Our starting design is a 93-residue minibinder, modelled with its helix and the edge of its sheet against a type III secretion protein from Stenotrophomonas. Every structure and outcome here comes from computational prediction, and none has been tested by experiment.

Here is the target: MHERLRILHDPVAYYRPWQAAPAALSASQRSALNRWLCQAHRLPPAPADEGTPAPLVDRLTRGWGRIPTAAWLLACAGHRRHVLGARWLATQPPALHAFLRLGFPEAGVRWSQPPPPTMLLAWGGQQLQQGLRSQLPDWLHARIALWFEGLPALPEEALAGVHPFDMTCFLSAWNHAEDLS

And here is the starting binder: MVAEIRFRIRDREVRGRIESEGNRYRVSVEVDGKTMEGDFETDDSLEEAFTIALQIFNLMVHKLVGVPLAKRIEAELTVDGETRRITLDLASS

Folding the sequences together gives this model.
């Protein structure tokens, strides 16, 4: 249960803009920043006792650090033709190549130029947040967004079209993210 | 206690205000005509409280205007008409 408490009370640990800055925090500093983050992002408190967590909640809680990688893989699958043409693909681990060969349906977005990795991560994060909204309790769902704070805004072409959230693709991405984390 | 703090991030002038009552601190910031308020609590020294406030101001400016977090902030702190310099260096431990 340490993972649940860290997710609830230590958002500094996964707040994306902070992770880009090297810092050592005293306990007092960490507590104050975490309080501010909870207030500024209107993070809900968890219920005092939820009993046994639903399987998806337990999965996400136990592997919280995989979320950015899973969102990344989800985006790569959704934009596979652009990823296969990208120069950066050649330096990626075999697990990404294996994941792409599974052939999950693409999102059908017509990019004017190949999306850079930060744009793919932003797209994946948005898909994850929207797709899991109804399946997660508010306290956990609200905190997912912190992994993706500060990423570039998606262009309208990336938001166009109808592509429902692919839970099967996400769960496969989650399993492959273990090999990349 | 009331303190005013001024610093720059990416050529933007930032004006902060810190008000305290006991161990509770209310903070506010203005940058590019936008404002944000917050609070925190600490039992630590006033010097530590000012350091915490600077870290919060860094985050507030990021949220208000979208700039990356500053790695180093040199600020002028004014308390009761006396001005001194404080420095936050996120690149050091």
């Amino acid at each position: 249960m340490h993972e649940r408490l860290r997710i609830l009370h230590d958002p500094v640990a996964y707040y994306r803009p902070w992770q880009a800055a090297p810092a050592a925090l005293s306990a007092s500093q960490r507590s104050a920043l975490n309080r501010w983050l909870c207030q500024a992002h209107r993070l809900p408190p968890a219920p005092a006792d939820e009993g046994t967590p639903a399987p998806l909640v337990d999965r996400l809680t136990r592997g919280w650090g995989r979320i950015p990688t899973a969102a990344w893989l989800l985006a790569c699958a959704g934009h596979r033709r652009h990823v296969l043409g990208a120069r950066w693909l050649a330096t990626q681990p075999p697990a990404l190549h294996a994941f792409l060969r599974l052939g999950f349906p693409e999102a059908g977005v017509r990019w004017s130029q190949p999306p850079p990795p930060t744009m793919l991560l932003a797209w994946g994060g948005q898909q994850l947040q929207q797709g899991l909204r109804s399946q997660l309790p508010d306290w956990l769902h609200a905190r997912i967004a912190l992994w993706f704070e500060g990423l570039p805004a998606l262009p309208e072409e990336a938001l166009a079209g109808v592509h429902p959230f692919d839970m099967t693709c996400f769960l496969s991405a989650w399993n492959h993210a273990e090999d990349l984390s | 206690m009331v303190a005013e703090i001024r610093f720059r991030i990416r050529d933007r002038e930032v004006r902060g205000r810190i008000e305290s009552e006991g161990n509770r601190y209310r903070v506010s910031v203005e940058v590019d005509g936008k404002t944000m308020e917050g609070d925190f609590e600490t039992d630590d020294s006033l010097e530590e409280a000012f350091t915490i406030a600077l870290q919060i101001f860094n985050l507030m400016v990021h949220k208000l205007v979208g700039v990356p977090l500053a790695k180093r902030i040199e600020a002028e702190l004014t308390v009761d008409g006396e001005t001194r310099r404080i420095t936050l260096d996120l690149a050091s431990s």

Along the binder's helix, I52, Q55, I56, L59 and M60 cover target residues Q29, A32, L33, W36 and Y15. At one end, binder E48 hydrogen-bonds to target S26 and Q29; at the other, binder H62 and K63 rest on target P17 and A40. The neighbouring strand sets F40 against target A32 and pairs D39 with target R35, while binder loops reach the target's stretch from P17 to A24.

We compare each variant with the template, meaning the best design so far. Mutations are always in the binder.

## Variant 1

We begin with D39N, H62Q and K63M, and predicted binding is far weaker. The model finds no reliable placement, so we can only reason from the old contacts. Neutralising D39 removes the charge paired with target R35, while the other mutations alter side chains resting on target P17 and A40. Any of them could be responsible.

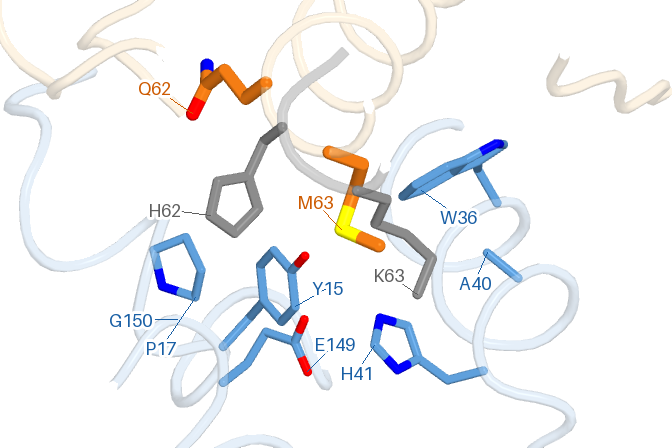
K63M and H62Q laid onto the template's pose near target P17, W36 and A40, with old side chains gray, new ones orange and target residues blue. Each close-up shows one of several predicted models, with close polar atoms joined by dashes; the discussion ignores those that don't recur across predictions.

## Variant 2

With H62Y, K71L and T78E, the modelled interface improves. Tyrosine keeps histidine's contact with target P17 and reaches further, hydrogen-bonding to E149 and the backbone of G150. In a binder loop, L71 settles on target A21, where lysine had no stable partner, and binder L90 gains a backbone hydrogen bond to target A23. Position 78 stays out of contact. Tyrosine and leucine plausibly both help, and all three mutations enter the template.

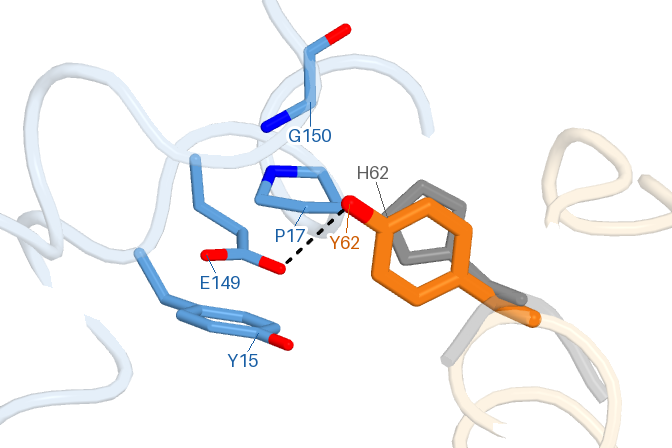
H62Y beside target Y15, P17, E149 and G150.

## Variant 3

Next come G38P, I52V and L90F, which leave predicted binding about the same. The binder shifts. Strand residue P38 now lies against target W36, and V52 keeps target Q29 while trading A32 for L33. F90 gives up leucine's hold on target W18, A21 and A23, and binder D39 loses its salt bridge. Gains may offset losses; we keep the template.

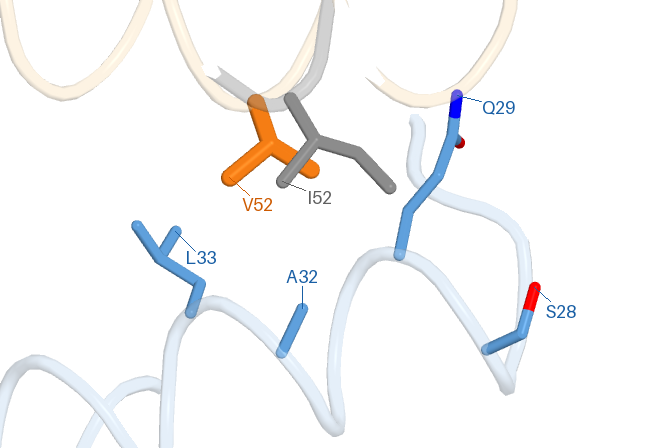
I52V among target S28, Q29, A32 and L33.

## Variant 4

Shortening helix side chains with E48D, I52S and L59V is strongly disfavored by the calculation. D48 lacks glutamate's hydrogen bond to target S26, and S52 only grazes the target, although V59 keeps leucine's aromatic partners. The binder moves, and its F40 and M60 lose their packing. Reduced reach and nonpolar surface are a plausible explanation.

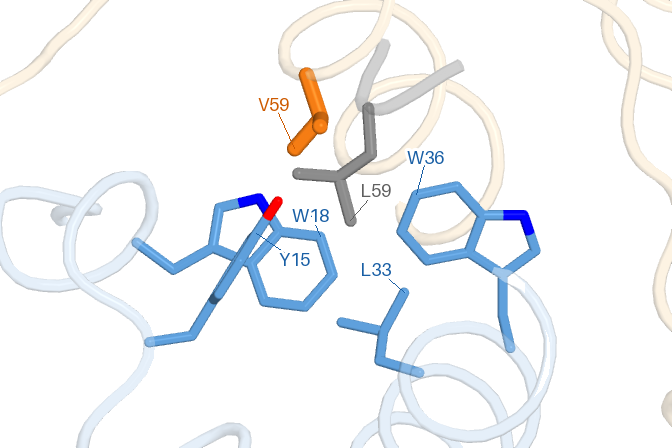
L59V with target Y15, W18, L33 and W36.

## Variant 5

F40A, L59K and Y62T make the design much less likely to bind, by the model, which cannot settle on a pose. In the template, L59 sits among target Y15, W18 and W36, probably an awkward home for a charge. The other mutations remove the rings that meet target A32 and P17.

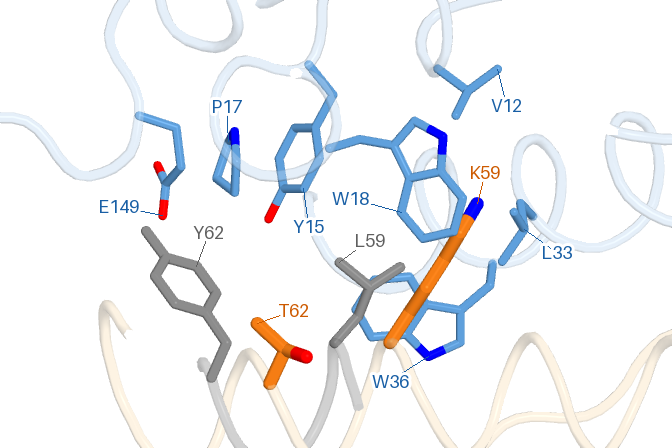
L59K and Y62T overlaid on the template's pose, near target Y15, P17, W18, W36 and E149.

## Variant 6

Now take E41S, E48A and L90F. The modelled interface deteriorates sharply, leaving no dependable pose. Binder E41 forms a salt bridge with target R35 in the template, and E48 hydrogen-bonds to target S26 and Q29. L90F also appeared in the neutral third variant, so suspicion leans toward the lost glutamates, though the accompanying mutations differ.

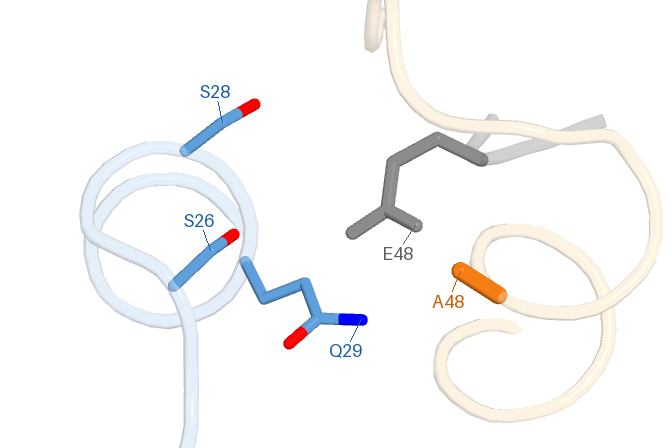
E48A next to target S26, S28 and Q29.

## Variant 7

The combination E48N, Y62D and K63R is predicted to bind far worse. With no trustworthy pose, we look to chemistry. Asparagine may be too short to replace glutamate, and aspartate brings a negative charge toward target E149. Arginine keeps the charge of K63 but may fit differently against target W36 and A40.

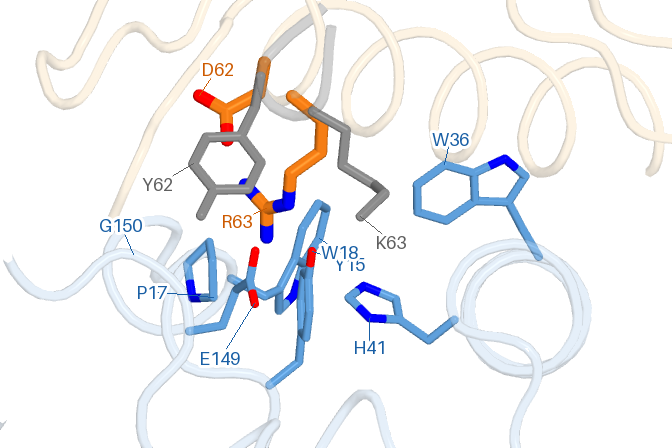
K63R and Y62D superimposed on the template's pose, near target P17, W36, E149 and G150.

## Variant 8

For E41A, M60N and L69F, predicted binding drops steeply, and the placement is uncertain. Alanine cannot pair with target R35, and polar asparagine is probably a poor substitute for methionine against target W36. The loop mutation adds bulk where leucine meets target P17 and W18. We cannot separate these effects.

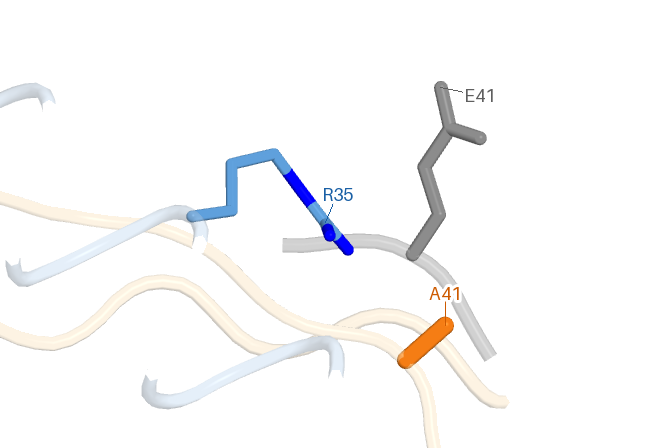
E41A opposite target R35.

## Variant 9

The calculation strongly disfavors F40Y, E41V and S92M, and yields no convincing complex. Tyrosine adds a hydroxyl to the ring lying on target A32, while valine removes an acidic partner of target R35. Binder S92 only brushes target P22 and A23, so its old contacts explain little.

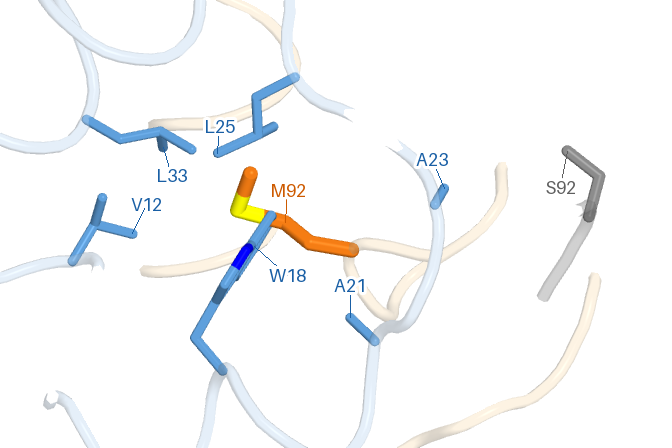
S92M placed on the template's pose, near target W18, A21, A23 and L25.

## Variant 10

With D39Y, E41T and T42H, the design is predicted to bind much worse, without a clear pose. Both strand acids that pair with target R35 disappear together, which may leave that arginine uncompensated near the binder's own R24. Histidine also enlarges a loop residue that only skims target S28.

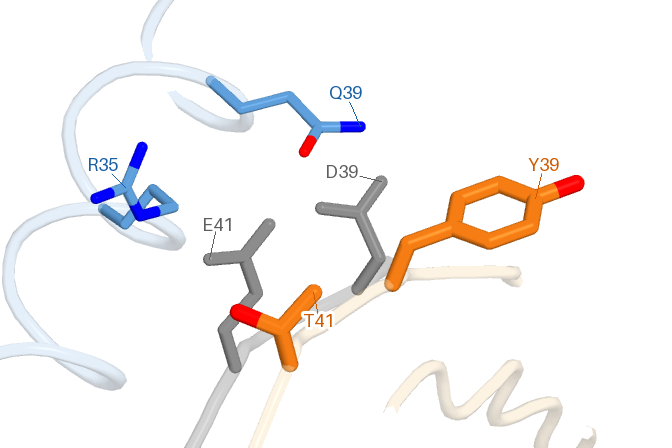
D39Y and E41T facing target R35 and Q39.

## Variant 11

F40A, E48I and Q55V weaken predicted binding greatly. The new alanine and isoleucine make no lasting contact, so the ring's packing on target A32 and the hydrogen bonds to target S26 and Q29 are gone. In the helix, V55 touches target Q29 and L33 but no longer W18. Being nonpolar may not be enough without the right reach.

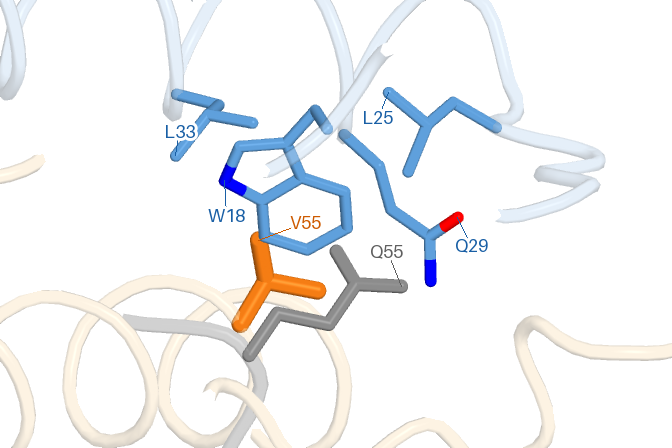
Q55V among target W18, L25, Q29 and L33.

## Variant 12

When we combine L59K, M60Q and K63F, the modelled interface deteriorates badly, and no pose is credible. All three original residues lie against target W36. Making the first two charged or polar probably spoils the nonpolar cover over that tryptophan, and the new phenylalanine does not rescue the combination.

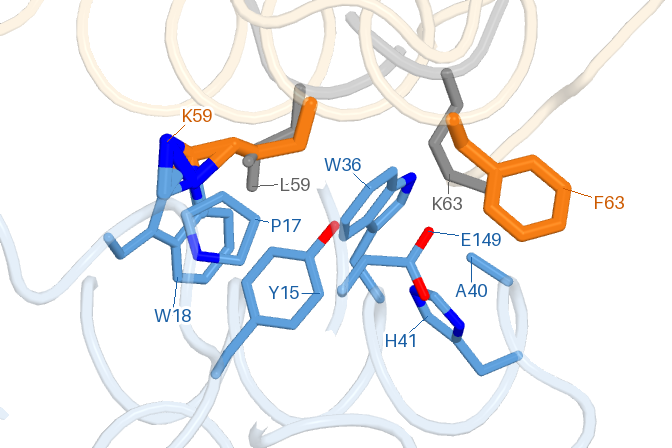
K63F and L59K near target Y15, W18, W36 and A40.

## Variant 13

D44A, Q55K and Y62D leave the design far less likely to bind, by the model, with its position unresolved. Alanine removes a loop hydrogen bond to target S28. Lysine puts a charge beside target W18 and L33, and aspartate again replaces the tyrosine facing target E149. Each could plausibly hurt.

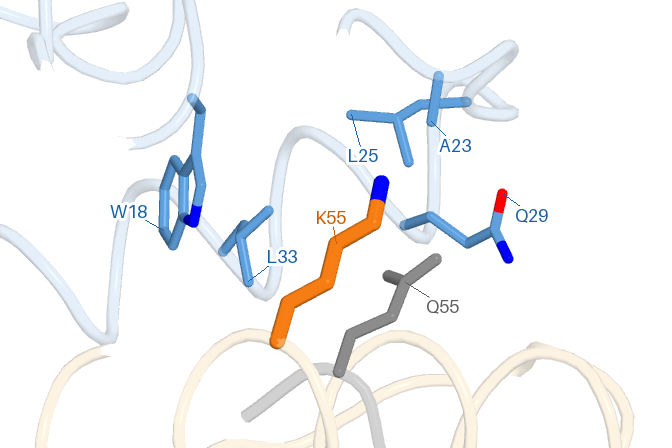
Q55K with target W18, L25, Q29 and L33.

## Variant 14

With R10D, Q55M and S92K, predicted binding is much stronger. Methionine keeps glutamine's contacts with target W18 and L33 and adds L25 and Q29; a long, flexible, nonpolar chain seems to suit this hollow. K92 hydrogen-bonds to target A23, backbone to backbone, while position 10 remains out of contact. Methionine is the most tempting explanation, but it is never tested alone. This variant becomes the template.

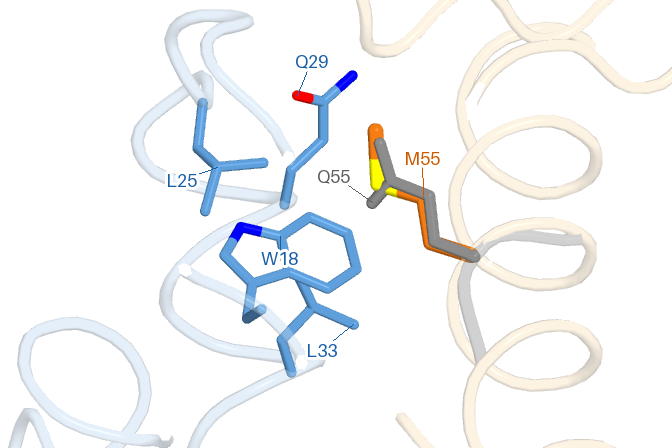
Q55M with target W18, L25, Q29 and L33.

## Variant 15

The loop mutations L69I, L71M and K92Q make little difference to predicted binding. I69 keeps target W18 but lets go of P17, while M71 adds target A20 to A21. Q92 preserves the backbone hydrogen bond to target A23, suggesting that lysine itself is unnecessary. The template stays.

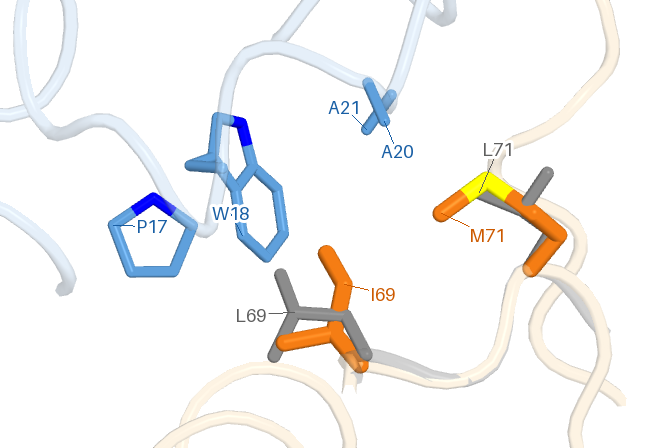
L69I and L71M along target P17, W18, A20 and A21.

## Variant 16

For D39Y, I56L and Y62K, the modelled interface deteriorates markedly. We might expect lysine to pair with target E149, but it finds no stable partner, and all of tyrosine's contacts vanish. Binder Y39 loses the salt bridge to target R35, although L56 still rests on target W36. The backbone bonds to target A23 also go. Opposite charge apparently does not substitute for a well-placed ring here.

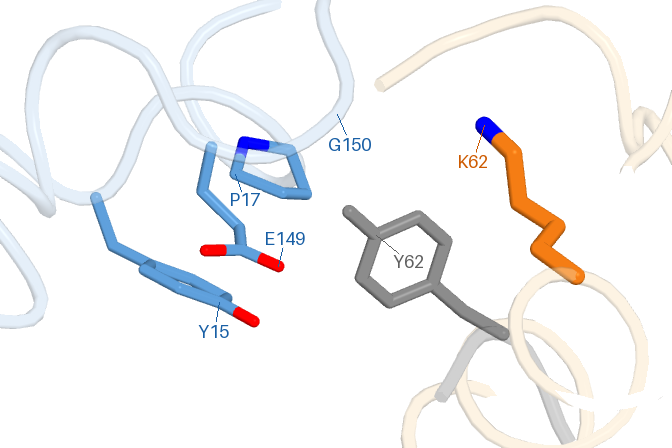
Y62K beside target Y15, P17, E149 and G150.

## Variant 17

E48D, I52L and L69F are heavily disfavored by the calculation. Aspartate again misses target S26, L52 trades target A32 for L33, and F69 keeps leucine's partners. The binder shifts, separating its D39 from target R35 and its F40 from target A32. The fourth variant shares both E48D and these losses, hinting that glutamate's length matters.

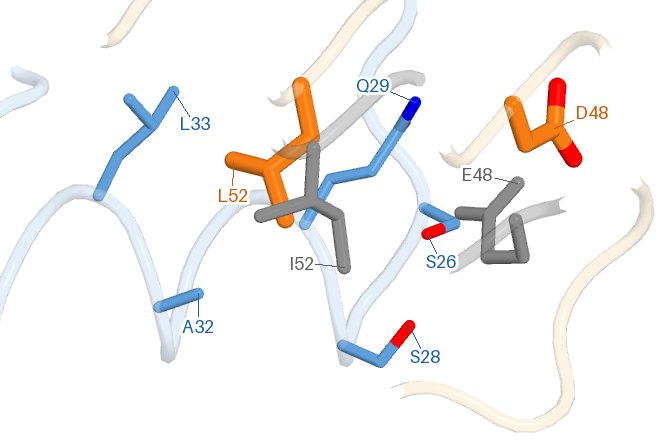
I52L and E48D near target S26, Q29, A32 and L33.

## What the target asks for

The best design is variant 14, predicted to bind far better than the start, with a confidently modelled interface. It carries R10D, Q55M, H62Y, K71L, T78E and S92K.

Here is its sequence: MVAEIRFRIDDREVRGRIESEGNRYRVSVEVDGKTMEGDFETDDSLEEAFTIALMIFNLMVYKLVGVPLALRIEAELEVDGETRRITLDLAKS

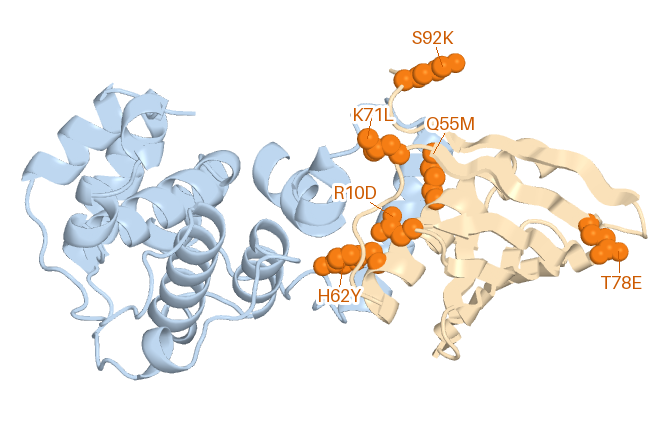
The final complex, with the target pale blue, the binder pale orange and side chains that differ from the start as orange spheres.

Since mutations always come in groups, these lessons are inferences. The predictions favor a nonpolar helix face, with binder I52, M55, I56, L59 and M60 covering the target's Y15, W18, L25, A32, L33 and W36. They favor polar anchors at either end: glutamate at binder position 48 for target S26 and Q29, and tyrosine at 62 for target P17, E149 and G150.

Alongside, they favor keeping binder F40 on target A32, K63 on target W36 and A40, and strand acids near target R35, although one variant loses the D39 salt bridge without a net cost. The loops look more forgiving, with nonpolar side chains at binder positions 69 and 71 and backbone hydrogen bonds to target A23.

What the predictions suggest avoiding is charged or small polar residues in the nonpolar face, shortening or replacing binder E48, and exchanging Y62 for a small or charged side chain.